A nanobody against an acidic and aromatic protein surface

A surface that mixes carboxylates with aromatic rings poses a chemical problem: the rings offer nonpolar area to bury, but the acids beside them are costly to strip of water without supplying polar partners. The target here, a DUF4258 domain-containing protein from Lentzea, presented such a surface. All the structures and binding outcomes that follow came from computer prediction rather than experiment.

The target sequence: MDHLHRIEYRRRKPSGALDLELVEEVVDHGWYIRKGEEWRRHYTLECAHDFLSRTETKAGTFAVSVWRDGVRVCTVAMEWSPTKG

The starting nanobody, numbered sequentially along its chain: EVQLQESGGGLVQAGGSLRLSCAASGSIARYNYVGWYRQAPGKQREVVAVISRLGFPDYVDSVKGRFTISRDNAKNTVYLQMNSLKPEDTAVYYCNVRRIHDPDDEEWGKGTLVTVSS

The predicted pose of the binder on its target:
């Protein structure tokens, strides 16, 4: 059964504030079925690395939240930097 | 499209080991998840192990500590080391690759039979 994931990317400013910078929607075709906290974190990181790379997002610290069918199921803090060629 | 071919299945006594290989016809580097699934007769196909592009493995509880998944993007190959095999591990094992942001970019292998005798 398909589920809609809304993934929100908040950049941490020097003040400590978290500003919503990017949003994507991803259809989940059952990968979240394990529902363990560790699996959710790893899924969130996979999404983030793909999306932040594809959007050519500048380096920074992000809080990345996954909302599944309107319910927030995971938030992960991460450091992002584009891969140098 | 990438084509997947499993090998390494066979008949083994309980407590034994097998190593499954899944050779891909092309690059698997783009897939967020590569993994192994299994289907026993009369049962639904179930996930056994997956490993992410970032290198994170995950296992169904019944195989934790016994099975190890690995991924070699340079050789376009996925492995499943199966130790301490039990009769309940008997199934056809399938290799799978998929992406998060393109769910139609998913491929399955043809399967390899693993039979564990008591």
């Amino acid at each position: 059964m398909d589920h809609l994931h809304r993934i929100e990317y908040r950049r941490r400013k020097p003040s400590g504030a978290l500003d919503l910078e990017l949003v994507e929607e991803v259809v989940d075709h059952g990968w979240y079925i394990r529902k363990g906290e560790e699996w959710r974190r790893h899924y969130t990181l996979e999404c983030a690395h793909d999306f932040l790379s594809r959007t050519e997002t500048k380096a920074g610290t992000f809080a990345v939240s996954v909302w599944r069918d309107g319910v927030r199921v995971c938030t992960v803090a991460m450091e992002w930097s584009p891969t140098k060629g | 499209e990438v084509q997947l071919q499993e090998s390494g299945g066979g008949l083994v006594q309980a407590g034994g080991s097998l190593r499954l290989s899944c050779a891909a016809s092309g690059s698997i580097a783009r897939y967020n998840y590569v993994g192994w699934y299994r289907q026993a007769p009369g049962k639904q196909r179930e996930v056994v192990a997956v490993i992410s592009r970032l290198g994170f493995p995950d296992y169904v509880d019944s195989v934790k500590g016994r099975f190890t998944i690995s991924r070699d993007n340079a050789k376009n190959t996925v492995y499943l080391q199966m130790n301490s095999l039990k009769p309940e591990d008997t199934a056809v094992y399938y290799c799978n690759v998929r992406r998060i942001h393109d769910p139609d970019d998913e491929e399955w292998g043809k399967g390899t039979l693993v039979t564990v005798s008591s």

Initially, the nanobody's CDR1 and CDR2 loops met the target's helical residues W39, H42, E46 and D50, while CDR3 reached across to target E24, H29 and W31. Each variant carried mutations in the nanobody and was compared with the parent sequence, meaning the best design up to that point.

The first variant combined N32->Y in CDR1 with R53->H in CDR2, and predicted affinity decreased sharply. Binder N32 had hydrogen-bonded to target E46 and D50, and binder R53 had formed a salt bridge with that same aspartate. A bulky tyrosine and a mostly neutral histidine may have served these acids poorly, but no reliable complex emerged to show it.

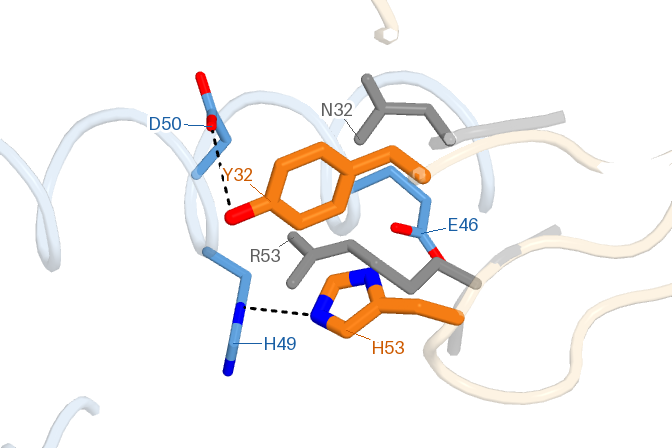
N32->Y and R53->H near target E46, H49 and D50, with old side chains gray, new ones orange and target residues blue. Each close-up shows one of several predicted models, with close polar atoms joined by dashes; the discussion ignores those that don't recur across predictions.

Pairing R53->H with I100->K in CDR3 also made predicted binding much weaker. The isoleucine had rested against target Y43, E46 and C47, where a lysine might have had to bury its charge. The model could not place this variant with confidence, and either mutation could have been responsible.

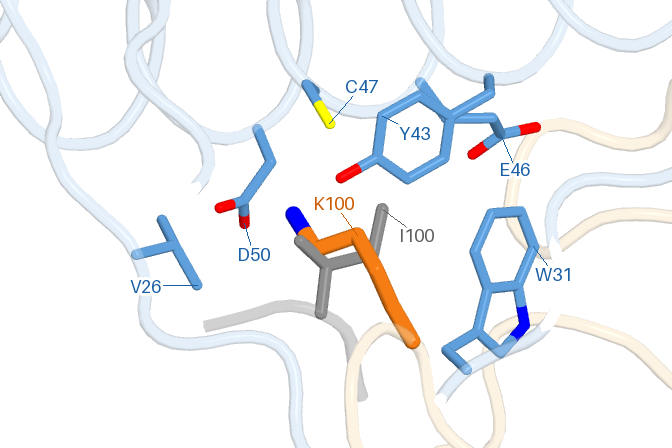
I100->K with target Y43, E46 and C47.

With S52->L and Y59->L, both in CDR2, computed binding went up. Serine had hydrogen-bonded to target E46; leucine gave up that bond but lay against target W39, H42 and E46, and binder F56 gained contact with target E38 and W39. Position 59 made no lasting contact either way, so better nonpolar packing at 52 was the likelier explanation. Both mutations entered the parent sequence.

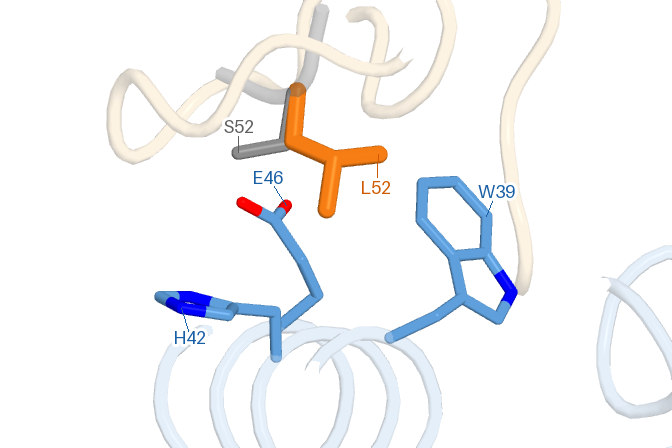
S52->L beside target W39, H42 and E46.

Y33->Q in CDR1 with D58->S in CDR2 came out far behind in the prediction. Tyrosine had touched both target tryptophans, W31 and W39, whereas glutamine kept only W31. Serine stayed against target W39 but lost the aspartate's salt bridge to target R34. Aromatic packing and charge pairing were lost together, so their costs could not be separated.

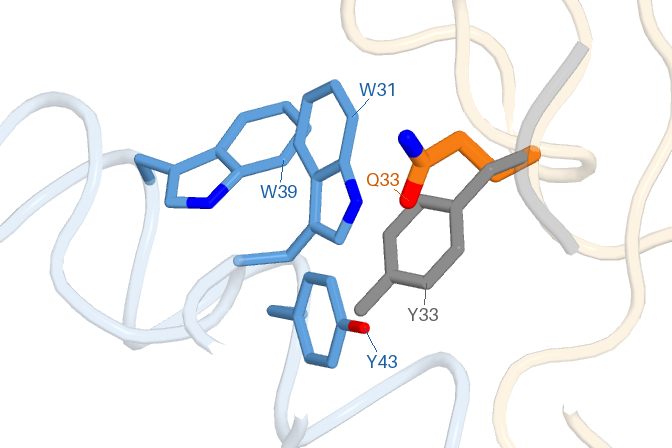
Y33->Q with target W31, W39 and Y43.

D58->Q with H101->I in CDR3 was expected to be a much weaker binder. The bridge to target R34 disappeared again. The histidine had hydrogen-bonded to target E24 and D50, which isoleucine cannot do, and its replacement only grazed target V26 and R54. Leaving these charged groups without partners was plausibly expensive.

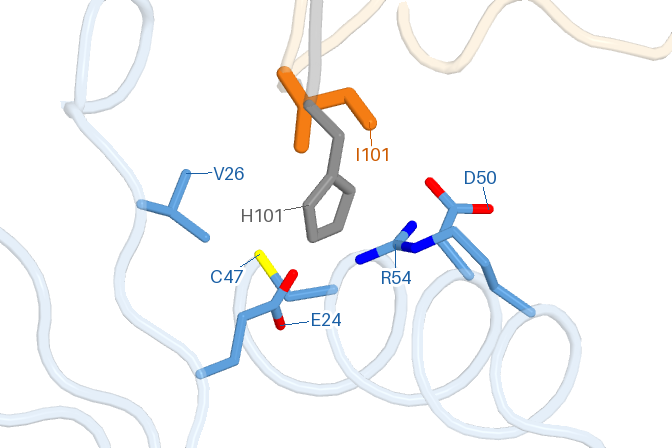
H101->I among target E24, V26, D50 and R54.

The next variant carried L54->F and F56->W in CDR2 along with I100->L, and computed binding fell steeply. In the parent sequence, binder L54 had lain on target L45, E46 and H49, and binder F56 on target E38, W39 and H42. Larger rings or a differently branched chain at 100 may have spoiled the fit, though the binding mode was too uncertain to tell.

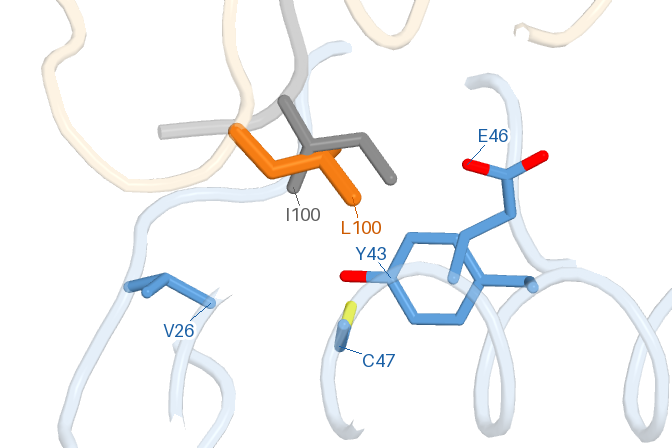
I100->L near target Y43, E46 and C47.

For R53->W, F56->N and D58->L, predicted affinity decreased greatly. These mutations removed the charges that had paired with target D50 and R34, and swapped a packing ring for a small amide. Without a dependable structure, no one change could be singled out.

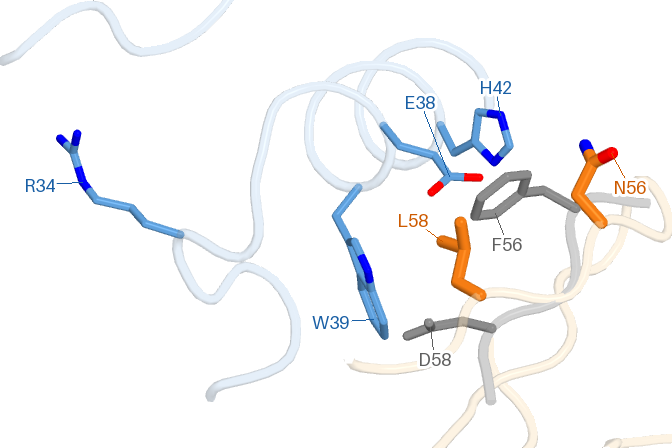
D58->L and F56->N with target R34, E38, W39 and H42.

Y33->R with D58->N likewise finished far behind in the prediction. Arginine put a positive charge where a ring had met the target's tryptophans, and asparagine kept the aspartate's shape without the charge that complemented target R34. Both were plausible liabilities, although no convincing complex was obtained.

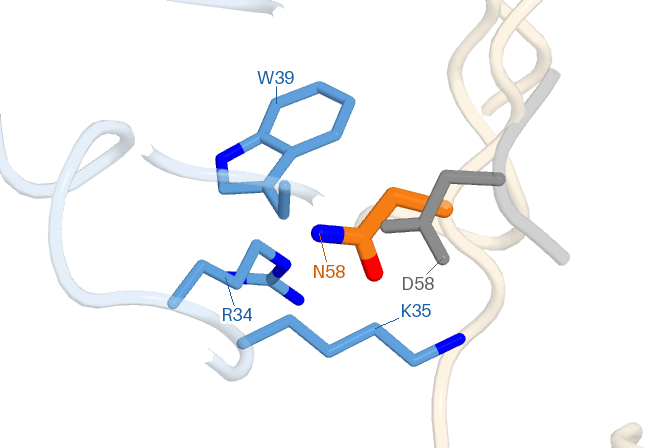
D58->N near target R34, K35 and W39.

In CDR3, R98->S with P103->R made predicted binding weaker. The new arginine formed a salt bridge with target D2 and a hydrogen bond to target H29, which the proline had simply rested on. However, serine lost the contact with target W31, and binder H101 lost its bond to target E24. The new polar contacts apparently did not make up for these losses.

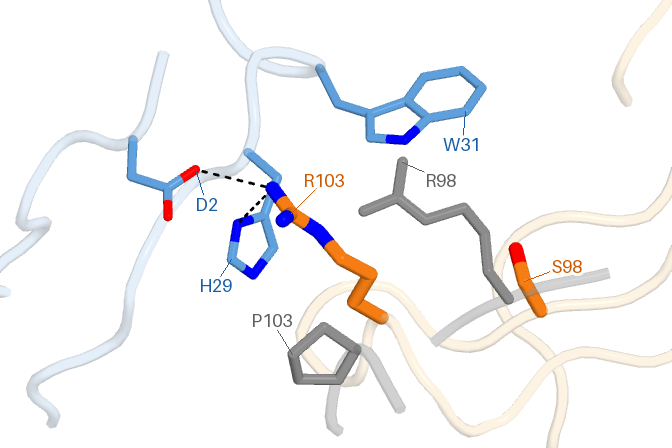
P103->R and R98->S with target D2, H29 and W31.

With L52->G and L54->E, computed binding went down. Both leucines had covered helical target residues, but glycine now only brushed target E46, and glutamate scarcely reached target E46 and H49. Lost packing, together with a new negative charge near an acid, probably accounted for the decline.

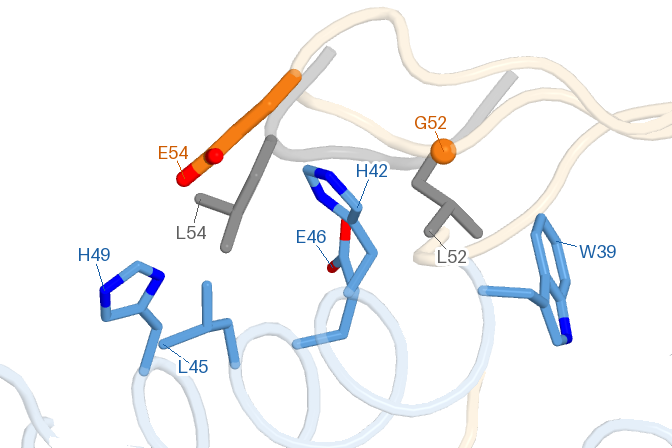
L54->E and L52->G along target W39, H42, E46 and H49.

R98->K with R99->I in CDR3 was expected to be a far weaker binder. Lysine still touched target W31, and position 99 had no persistent contact before or after, so the contacts did not explain the drop. Removing a positive charge near an acidic surface, or altering the loop's shape, might have mattered.

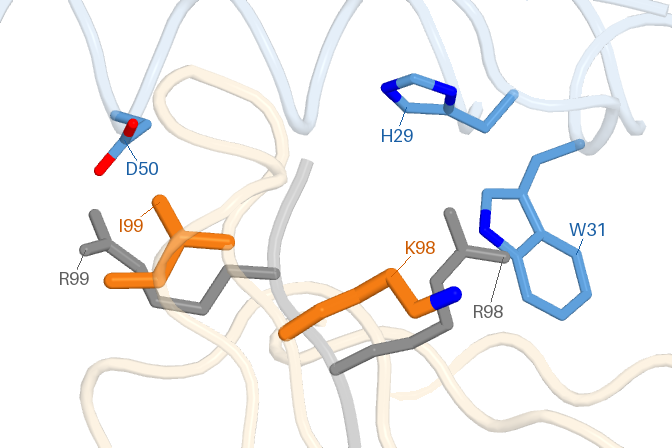
R98->K and R99->I with target H29, W31 and D50.

L54->F and I100->L, now without a mutation at 56, made predicted affinity decrease sharply. Phenylalanine kept the backbone hydrogen bond to target E46 but lost contact with target L45. Leucine covered much the same patch as isoleucine, yet neighboring binder H101 exchanged its bond to target E24 for one to target Y43. A small change in branching may have shifted CDR3.

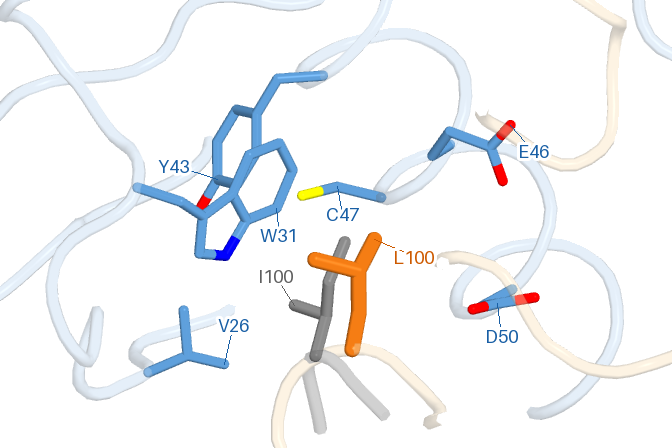
I100->L with target Y43, E46, C47 and D50.

L52->H, F56->N and P103->G together came out far behind in the prediction. Polar groups replaced the leucine and phenylalanine that had covered target W39 and H42, and flexible glycine replaced the proline against target H29. Poorer packing and a looser loop were reasonable suspects, but the placement was unreliable.

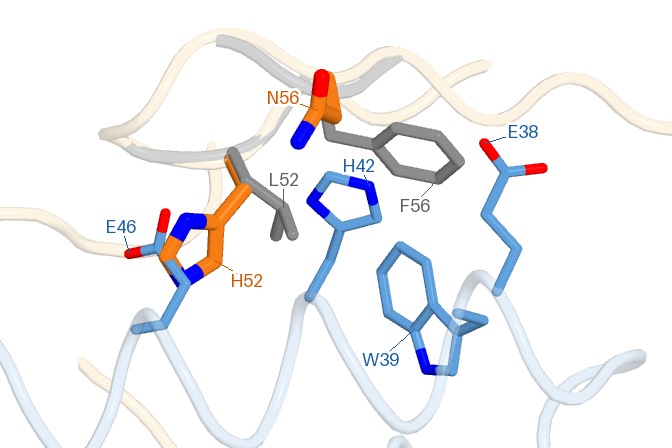
L52->H and F56->N near target E38, W39, H42 and E46, with the variant laid onto the earlier design's pose.

With L52->W, R53->K and L59->I, predicted affinity increased. Tryptophan retained the leucine's contacts and added target Y43, while lysine preserved the salt bridge to target D50. Position 59 still made no lasting contact, though adjacent binder D58 gained a hydrogen bond to target H42. Broader packing may have helped, but the mutations were not tested separately. This became the parent sequence.

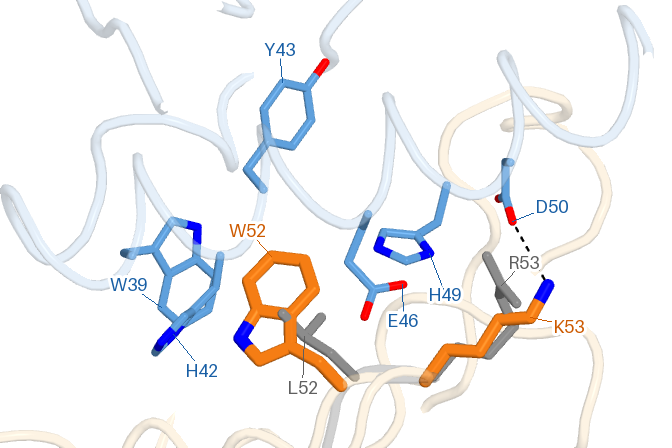
L52->W and R53->K with target W39, H42, Y43, E46 and D50.

W52->L with K53->G made predicted binding stronger again. Leucine reached the same target residues as tryptophan, including Y43, suggesting that the large ring was unnecessary. Glycine kept the backbone hydrogen bond to target E46 but gave up the bridge to target D50. Binder N32 also lost its hydrogen bonds to those acids, while binder Y33 gained contact with target Y43. Glycine's flexibility may have let the loops settle more favorably, and both mutations were carried forward.

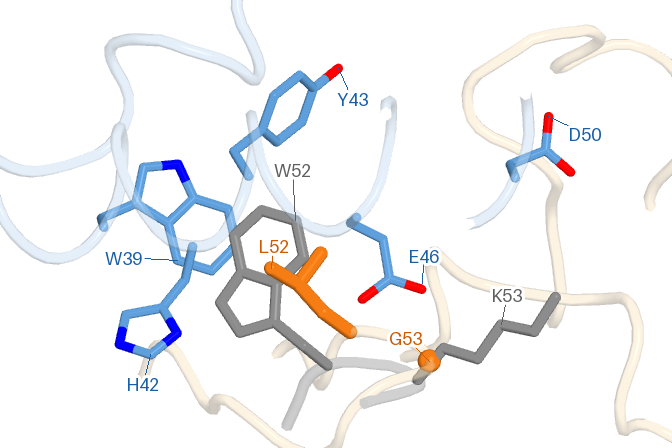
W52->L and K53->G beside target W39, Y43, E46 and D50.

Y33->F with F56->Y left computed binding about the same. The ring at 33 still met target W31, W39 and Y43, and the ring at 56 still met target E38, W39 and H42. The rings seemed to matter more than a hydroxyl on either, and the parent sequence stayed.

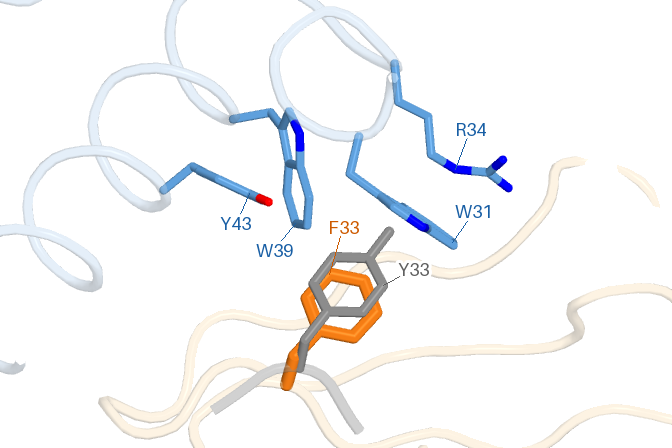
Y33->F against target W31, W39 and Y43.

Y33->F with L54->F came out level in the prediction and was not adopted. Both positions kept their contacts, including the backbone bond from 54 to target E46. This tolerance of phenylalanine at 54 cast suspicion on I100->L in the earlier pair, although the parent sequence had since changed.

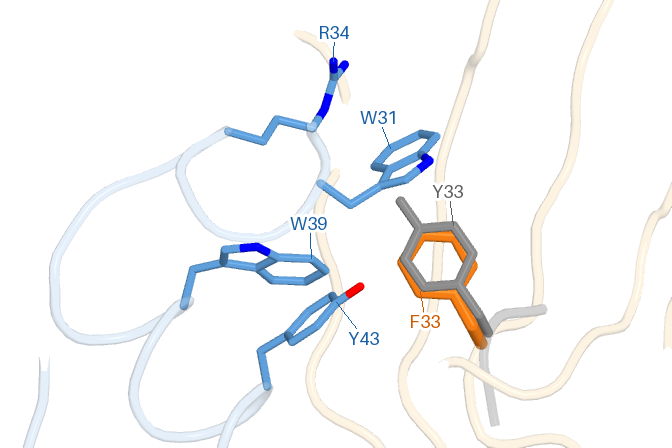
Y33->F with target W31, R34, W39 and Y43.

The best design overall carried S52->L, R53->G and Y59->I relative to the start. It had a confidently modelled interface and was expected to be a much stronger binder.

Its sequence: EVQLQESGGGLVQAGGSLRLSCAASGSIARYNYVGWYRQAPGKQREVVAVILGLGFPDIVDSVKGRFTISRDNAKNTVYLQMNSLKPEDTAVYYCNVRRIHDPDDEEWGKGTLVTVSS

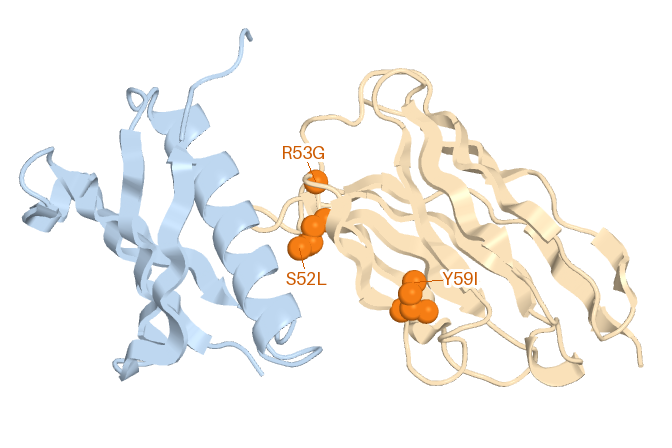
The whole final complex, with the target pale blue, the binder pale orange and side chains that differ from the start as orange spheres.

For this target, the predictions favored nonpolar cover over the aromatic residues, with polar partners around them. On the binder, that meant tyrosine or phenylalanine at 33 against target W31, W39 and Y43, leucine at 52 against target W39 and H42, and an aromatic ring at 56. Positions 53 and 54 held target E46 through their backbones, with glycine sufficient at 53 and leucine or phenylalanine suitable at 54.

The predictions also favored keeping binder D58 opposite target R34 and K35, and leaving CDR3 intact. There, binder R98 and P103 lay on target W31, binder I100 on target Y43 and C47, and binder H101 bonded to target E24 and D50, with binder R99 now also pairing with that aspartate. The changes to avoid, judged from combined mutations, were small or polar residues at the packing positions, loss of the charge at 58, and even conservative substitutions in CDR3.